The target was the cysteine-rich CPCC domain-containing protein from a Magnetococcales bacterium, possibly a single domain of it.

Target sequence: MQATNNDKPRTHCLVCGFDFGQEVIREDDCPCCGFFMGYFWEDAGLEHIRIGRLHWIEKQKARWDSPAMQPAEWSVDKAWAQVRANVPKKFQ

Starting nanobody (VHH), numbered sequentially rather than by an antibody scheme: QVQLVESGGGLVQPGGRLRLSCAASGFTSSYVIVQWYRQSPGTERELVAAILLRDGITDYGDSVKGRFTISRDNAKTTVYLEMNSLKPEDTATYYCSAFENRRYYWGRGTQVTVSS

Predicted structure:
Amino acid sequence: MQATNNDKPRTHCLVCGFDFGQEVIREDDCPCCGFFMGYFWEDAGLEHIRIGRLHWIEKQKARWDSPAMQPAEWSVDKAWAQVRANVPKKFQ
Amino acid sequence: QVQLVESGGGLVQPGGRLRLSCAASGFTSSYVIVQWYRQSPGTERELVAAILLRDGITDYGDSVKGRFTISRDNAKTTVYLEMNSLKPEDTATYYCSAFENRRYYWGRGTQVTVSS
Repeated sequence: MQATNNDKPRTHCLVCGFDFGQEVIREDDCPCCGFFMGYFWEDAGLEHIRIGRLHWIEKQKARWDSPAMQPAEWSVDKAWAQVRANVPKKFQ
Repeated sequence: QVQLVESGGGLVQPGGRLRLSCAASGFTSSYVIVQWYRQSPGTERELVAAILLRDGITDYGDSVKGRFTISRDNAKTTVYLEMNSLKPEDTATYYCSAFENRRYYWGRGTQVTVSS
């Protein structure tokens, strides 16, 4: 994850830290948190990322938008761990 | 059609308080973020505060944290900005904005002037 390094492509969701396994494009919807990546690109305010993350974790209990992709032992604690590991600190 | 109408702006002395209101209507989904931005002449717009209407989750700009509070009424048709400990640096046009269905909508703004 290197959303802050201009020499490297972004491969992770800025909201939840999901690893797309490839470069994120504006048209992607995150299968984990469900948010549209185009709005979190260059014009979305930090507040939209933070509010979206809290909504996902606190109100949706970090359920995946694509349930078939959700790991078997998933939890709110693991969701926070994913955020801390994969989301650049300036977007946390 | 989304409509946002601000009110409550005016002239207030430093250290004073003021409450802005944003009458918000026309939303078609349950996921709506309403926010206040402000802008002084010659500067870029600055986030003041934001609230997710459905569940009340909030975020604040660093310059107003601890002094301003965003809230909404029970019907979720009016969003408020309570401004306390006002400083001359808070002088600006305050805009109500909403984010719904991947789009921003903007009100016309209300002027707040903090001056002796």

All structures and binding outcomes described here were computed, and none was confirmed by experiment.

Round 1 introduced D59F and R102Y into the nanobody. In CDR2, Asp59 had formed a salt bridge with target Arg50 and touched Glu47 and Ile51, while Arg102 in CDR3 had rested against target Phe36 and Tyr39. Predicted binding was reduced relative to the starting design, and the variant could not be placed reliably on the target. Removing the charge pair may have contributed, but the two mutations were not separated.

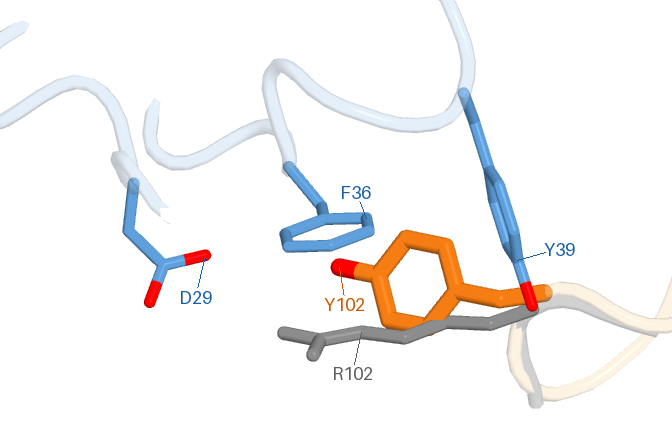
R102Y overlaid on the earlier pose near target Asp29, Phe36 and Tyr39, with the old side chain gray, the new one orange and target residues blue. Throughout, dashed lines are the polar contacts of just the one model drawn; the description keeps to bonds found in a majority of the models.

Round 2 tested R102G, removing the side chain that lay against target Phe36 and Tyr39. This was computed to be unfavorable, and the starting design was kept. No dependable binding mode emerged, possibly because nothing in this background made up for the arginine's packing.

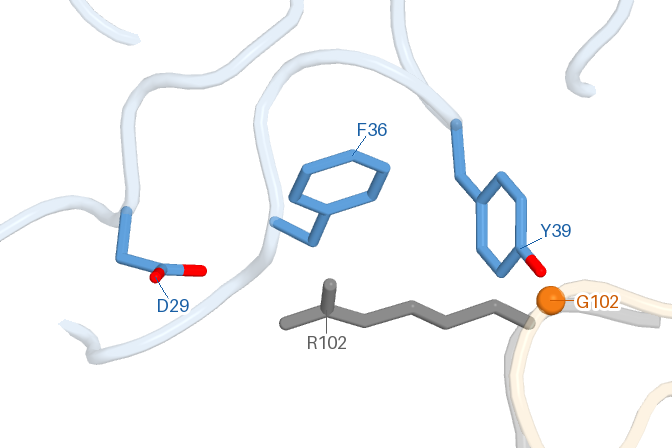
R102G overlaid on the earlier pose, with target Asp29, Phe36 and Tyr39.

In round 3, Y104L replaced a CDR3 tyrosine that both contacted and hydrogen-bonded to target His48. The mutation was predicted to stabilize the complex, and the variant became the best design so far. Leu104 only grazed target Asp43 and His48, and binder Arg54 lost its hydrogen bond to His55. These contacts did not explain the gain, although a smaller residue may have let CDR3 settle more comfortably.

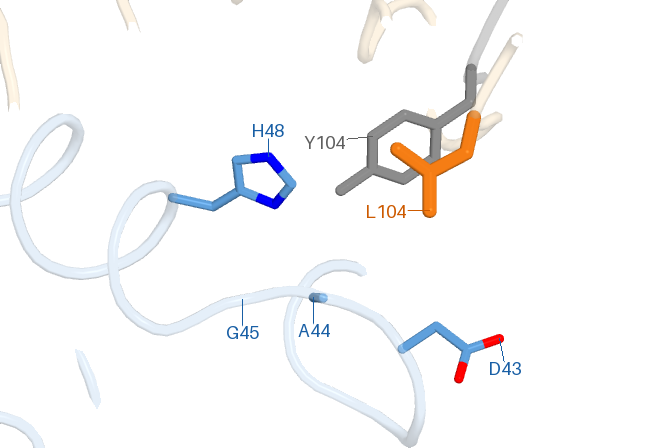
Y104L beside target Asp43, Ala44, Gly45 and His48.

Round 4 added R102L, exchanging the arginine next to target Phe36 and Tyr39 for a branched hydrocarbon. Predicted binding was sharply reduced. The complex was too uncertain to assign contacts, but hydrophobicity alone appeared insufficient here, despite the aromatic neighbors.

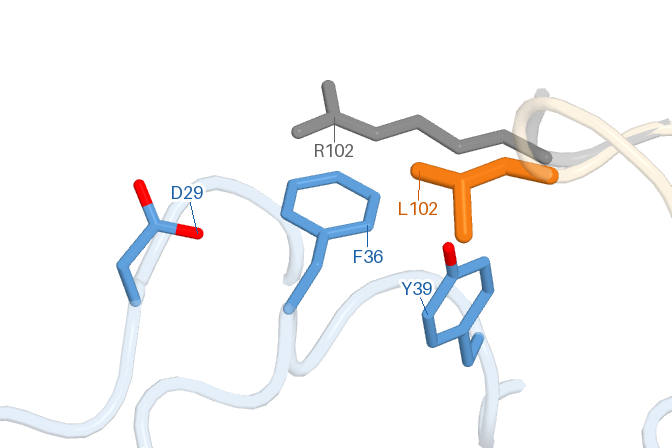
R102L overlaid on the earlier pose, with target Asp29, Phe36 and Tyr39.

Round 5 applied R102G with Leu104 now present, again removing the arginine that met target Phe36 and Tyr39. The mutation was predicted to stabilize the complex greatly and was carried forward. Gly102 itself only brushed Tyr39 and Asp43, but binder Phe99 gained contact with Asp43, and the Leu104 backbone formed a hydrogen bond to that residue. Glycine permits backbone conformations that other residues disfavor, which probably helped CDR3 approach the target loop. The contrast with round 2 showed that the predicted benefit depended on position 104.

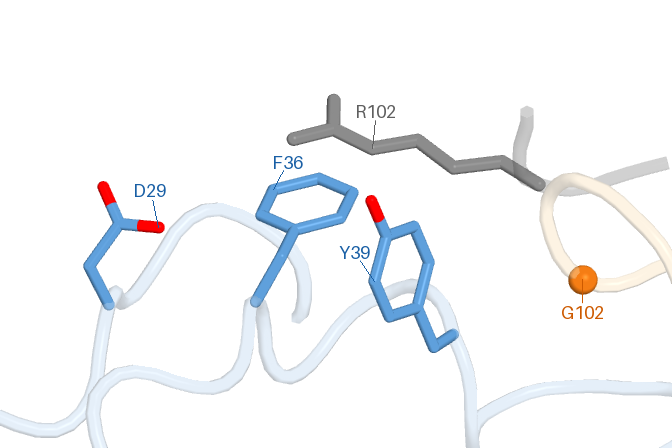
R102G beside target Asp29, Phe36 and Tyr39.

Round 6 combined T58S in CDR2 with N101R in CDR3. Thr58 had made only marginal contact with target Ile51 and Leu54, as had Asn101 with Tyr39. The pair was computed to be strongly unfavorable. Arg101 formed a salt bridge with target Asp29 and touched Phe36, whereas Ser58 had no persistent partner. Binder Ala50 lost contact with Glu47, and Ile57 with Ile51, so the new charge pair may have come at the expense of the fit along the target helix.

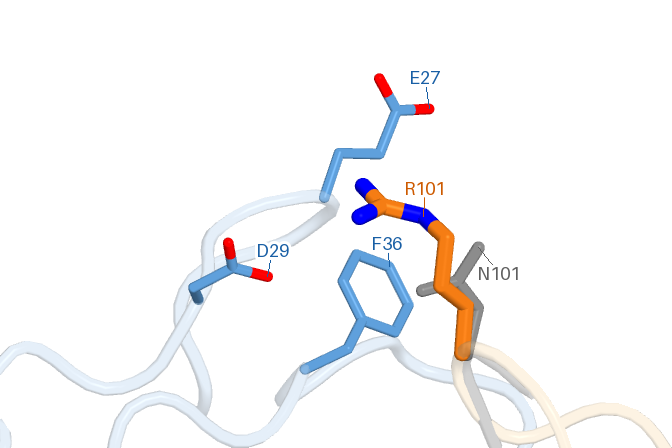
N101R with target Glu27, Asp29 and Phe36, the earlier binder overlaid on the new pose.

Round 7 tested F99I in CDR3, where the phenylalanine ring sat among target Tyr39, Asp43, Ala44 and His48. The change was predicted to destabilize the complex severely, and no well-defined pose was found. A shorter, β-branched side chain probably could not span these residues as the flat ring had.

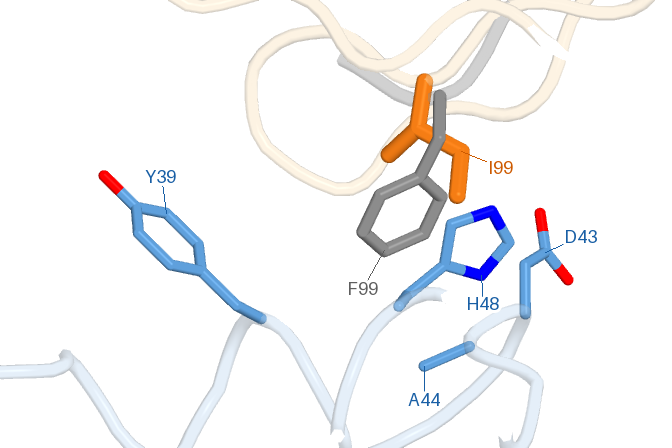
F99I overlaid on the earlier pose, with target Tyr39, Asp43, Ala44 and His48.

In round 8, F99W enlarged the ring lying against target Tyr39, Asp43, Ala44 and His48, while L104Y restored tyrosine where leucine had touched Asp43 and bonded to it through the backbone. Predicted binding was greatly reduced, and the nanobody's position became uncertain. Crowding near the target loop was plausible, though neither mutation could be singled out.

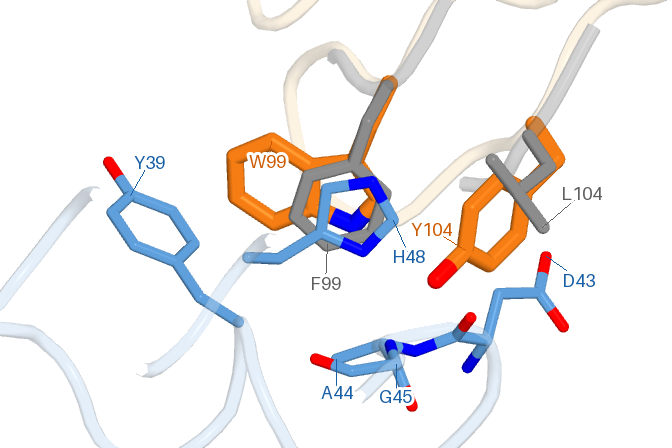
F99W and L104Y overlaid on the earlier pose, with target Tyr39, Asp43, Ala44, Gly45 and His48.

Round 9 introduced L104R in place of the leucine that contacted and hydrogen-bonded to target Asp43. It was computed to be highly unfavorable and gave no trustworthy pose. Although arginine could in principle pair with aspartate, its length may have interfered with the close approach of the backbone.

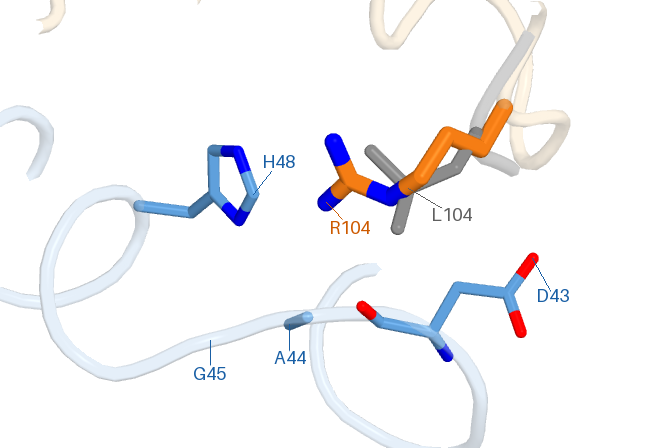
L104R overlaid on the earlier pose, with target Asp43, Ala44, Gly45 and His48.

Round 10 paired F99M with R103N. Phe99 had been seated against target Tyr39, Asp43, Ala44 and His48, while Arg103 had only skimmed Asp43. Together the mutations were predicted to destabilize the complex markedly, and the binding mode was unresolved. Losing either the rigid ring or a positive charge near the acidic loop could have been responsible.

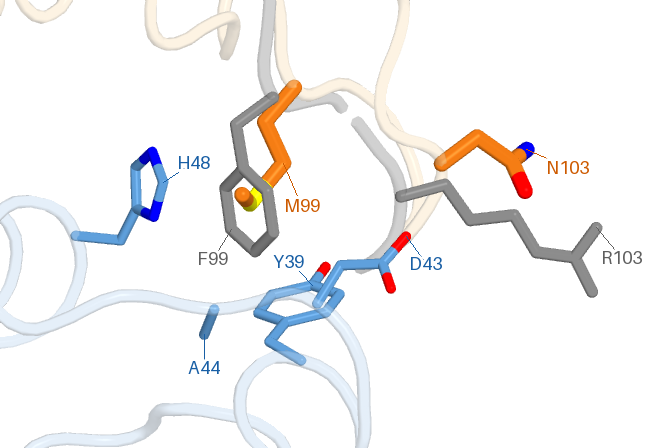
F99M and R103N overlaid on the earlier pose, with target Tyr39, Asp43, Ala44 and His48.

In round 11, F99Y added a hydroxyl to the ring bordered by target Tyr39, Asp43, Ala44 and His48. Predicted binding was reduced by a wide margin, with no reliable placement. Aromaticity was evidently not enough, and the site may have lacked room or a suitable partner for the hydroxyl.

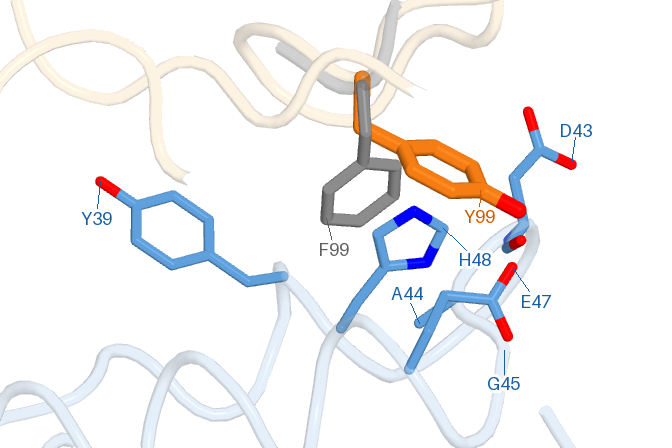
F99Y overlaid on the earlier pose, with target Tyr39, Asp43, Ala44, Gly45, Glu47 and His48.

Round 12 tested N101R alone, replacing the asparagine that lightly touched target Tyr39. The mutation was computed to be very unfavorable, and this time no clear pose was obtained. Arginine was thus enough for a large predicted loss without T58S, perhaps because it disturbed the CDR3 turn beside Gly102.

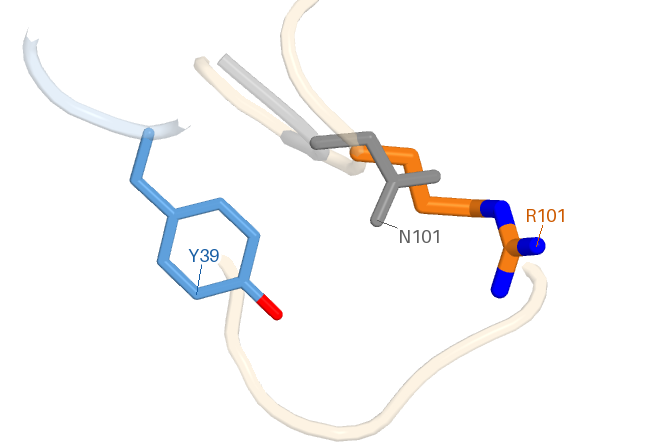
N101R overlaid on the earlier pose, with target Tyr39.

Round 13 made F99L, substituting an aliphatic group for the ring that met target Tyr39, Asp43, Ala44 and His48. This was predicted to destabilize the complex substantially and left the interface undefined. Taken with isoleucine and tyrosine, leucine suggested that the site required phenylalanine's particular shape as well as its nonpolar character.

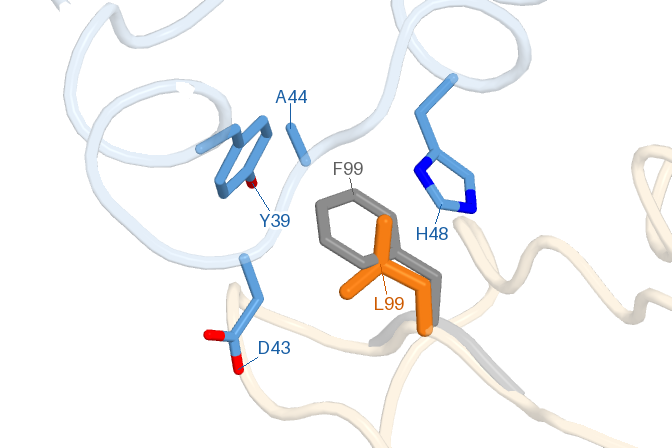
F99L overlaid on the earlier pose, with target Tyr39, Asp43, Ala44 and His48.

Round 14 introduced I57Y in CDR2, where isoleucine lay along the target helix against Ile51, Leu54, His55 and Lys59. Predicted binding was much reduced, and the variant had no credible docked arrangement. The phenol ring was probably too bulky to fit against the helix.

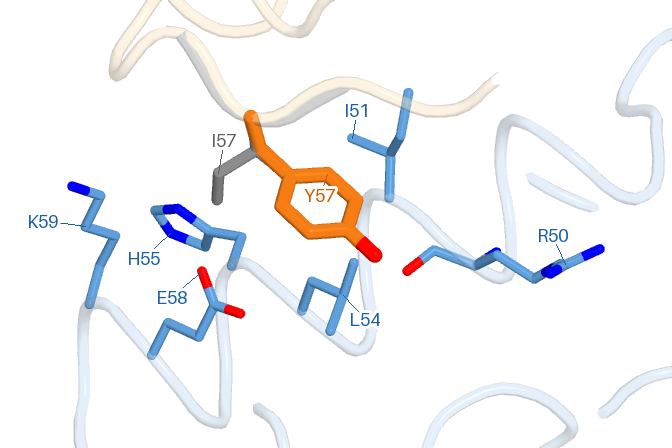
I57Y overlaid on the earlier pose, with target Arg50, Ile51, Leu54, His55, Glu58 and Lys59.

Round 15 combined I57V with L104T. Ile57 had contacted target Ile51, Leu54, His55 and Lys59, and Leu104 had engaged Asp43 through packing and a backbone hydrogen bond. The combination was computed to be strongly unfavorable. Val57 kept its predecessor's partners except Ile51, and Thr104 preserved both interactions with Asp43. Binder Arg54 regained its bond to His55 and Asp59 reached Leu54, but Tyr31, Ala50 and Leu52 lost contact with target His55, Glu47 and Ile51, respectively. The smaller side chains may have shifted and loosened the interface, though their separate effects were unknown.

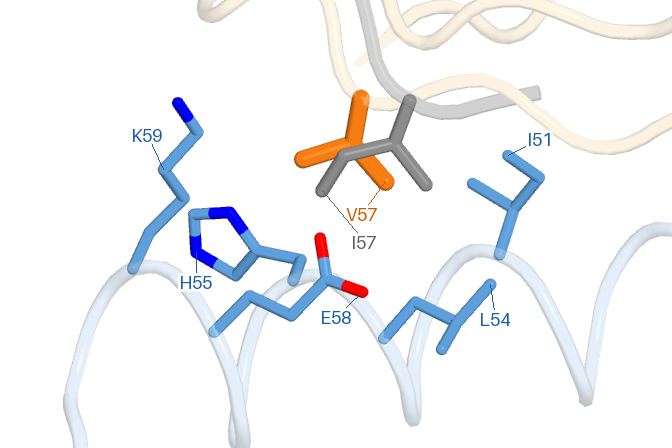
I57V beside target Ile51, Leu54, His55, Glu58 and Lys59.

Round 16 made R54Q and I57L, both in CDR2. Arg54 had been in faint contact with target His55, while Ile57 had lain against Ile51, Leu54, His55 and Lys59. Predicted binding was improved, and this variant became the best design so far. Gln54 remained peripheral, and Leu57 touched Leu54, His55 and Lys59 but not Ile51, so the contacts offered no clear explanation. Leucine may have suited the helix surface better, or removing a positive charge near target Lys59 may have helped.

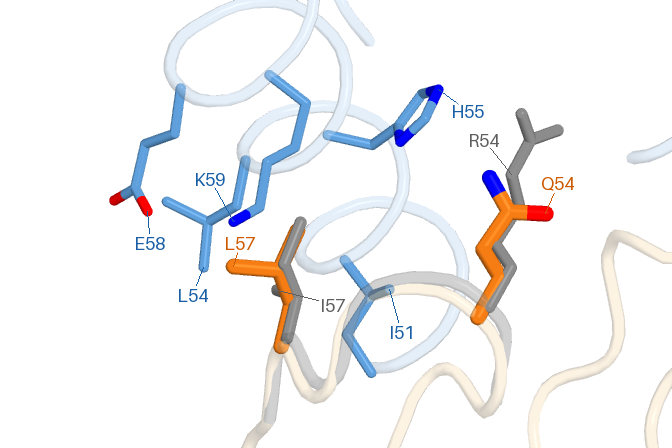
I57L and R54Q beside target Ile51, Leu54, His55, Glu58 and Lys59.

Round 17 introduced F99W and G102D. Phe99 had contacted target Tyr39, Asp43, Ala44 and His48, whereas Gly102 had just reached Tyr39 and Asp43. The mutations were predicted to destabilize the complex strongly. Trp99 retained Tyr39 and His48 but lost Asp43 and Ala44, Asp102 leaned on Tyr39, and binder Gln35 no longer packed against His48. CDR3 seemed to have drawn back from the target loop, whether through the larger ring, lost flexibility or repulsion between aspartates.

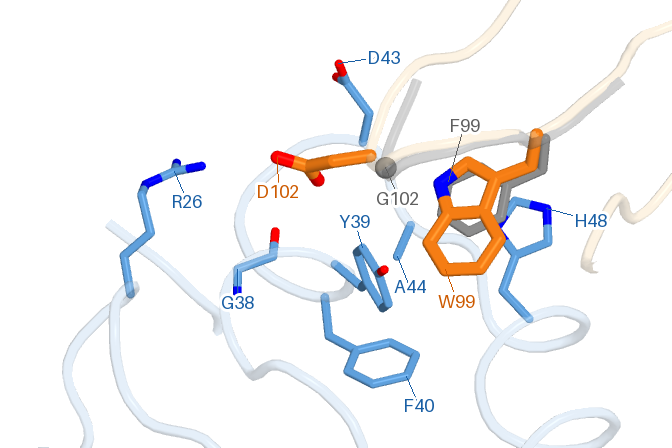
F99W and G102D with target Arg26, Gly38, Tyr39, Phe40, Asp43, Ala44 and His48.

Round 18 paired D59Q with F99Y. Asp59 had formed the salt bridge to target Arg50 and touched Glu47 and Ile51, while Phe99 had adjoined Tyr39, Asp43, Ala44 and His48. Predicted binding was greatly reduced, and no convincing complex was obtained. Because F99Y alone had already caused a large predicted loss, the cost of neutralizing Asp59 could not be judged.

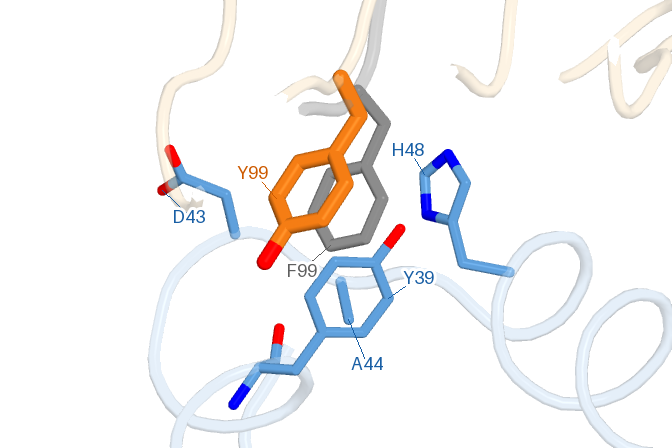
F99Y overlaid on the earlier pose, with target Tyr39, Asp43, Ala44 and His48.

The best design overall came from round 16 and carried R54Q, I57L, R102G and Y104L. Its interface was modelled with confidence, and predicted binding was greatly improved over the start.

Final sequence: QVQLVESGGGLVQPGGRLRLSCAASGFTSSYVIVQWYRQSPGTERELVAAILLQDGLTDYGDSVKGRFTISRDNAKTTVYLEMNSLKPEDTATYYCSAFENGRLYWGRGTQVTVSS

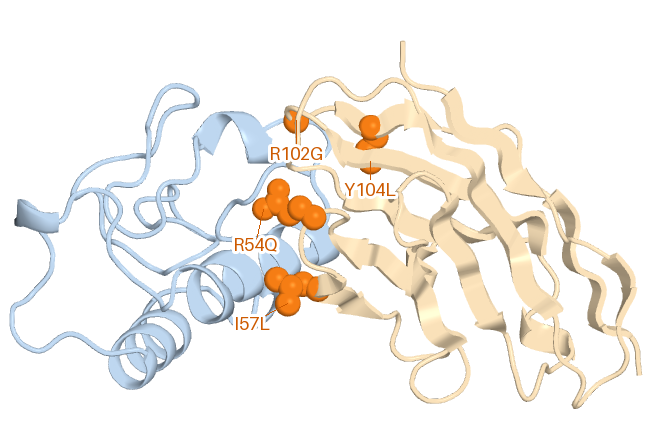
The final complex, with the target pale blue, the binder pale orange and side chains that differ from the start as orange spheres.

Overall, the predictions favored a binder that covered the target's helical face from Glu47 to Lys59 while fitting closely against the Asp43–Ala44 loop. Along the helix, nonpolar binder residues Ile33, Leu52 and Leu57 together covered Ile51, Leu54 and His55, while Leu47 and Ala50 met Glu47, and Tyr31 touched Phe35, Tyr39 and His55. The polar anchors were hydrogen bonds from binder Gln35 to His48, Tyr37 to Glu47 and Asp55 to His55, plus the salt bridge from Asp59 to Arg50. None of these anchors was tested in isolation.

In CDR3, the predictions favored phenylalanine at 99 over every alternative tried, and glycine at 102 provided that leucine occupied 104, a combination that brought the backbone to target Asp43. In CDR2, they favored leucine at 57 together with neutral glutamine at 54. They disfavored tyrosine at 57, leucine at 102 and arginine at 101 or 104, even though the target offered nearby aromatic and acidic partners.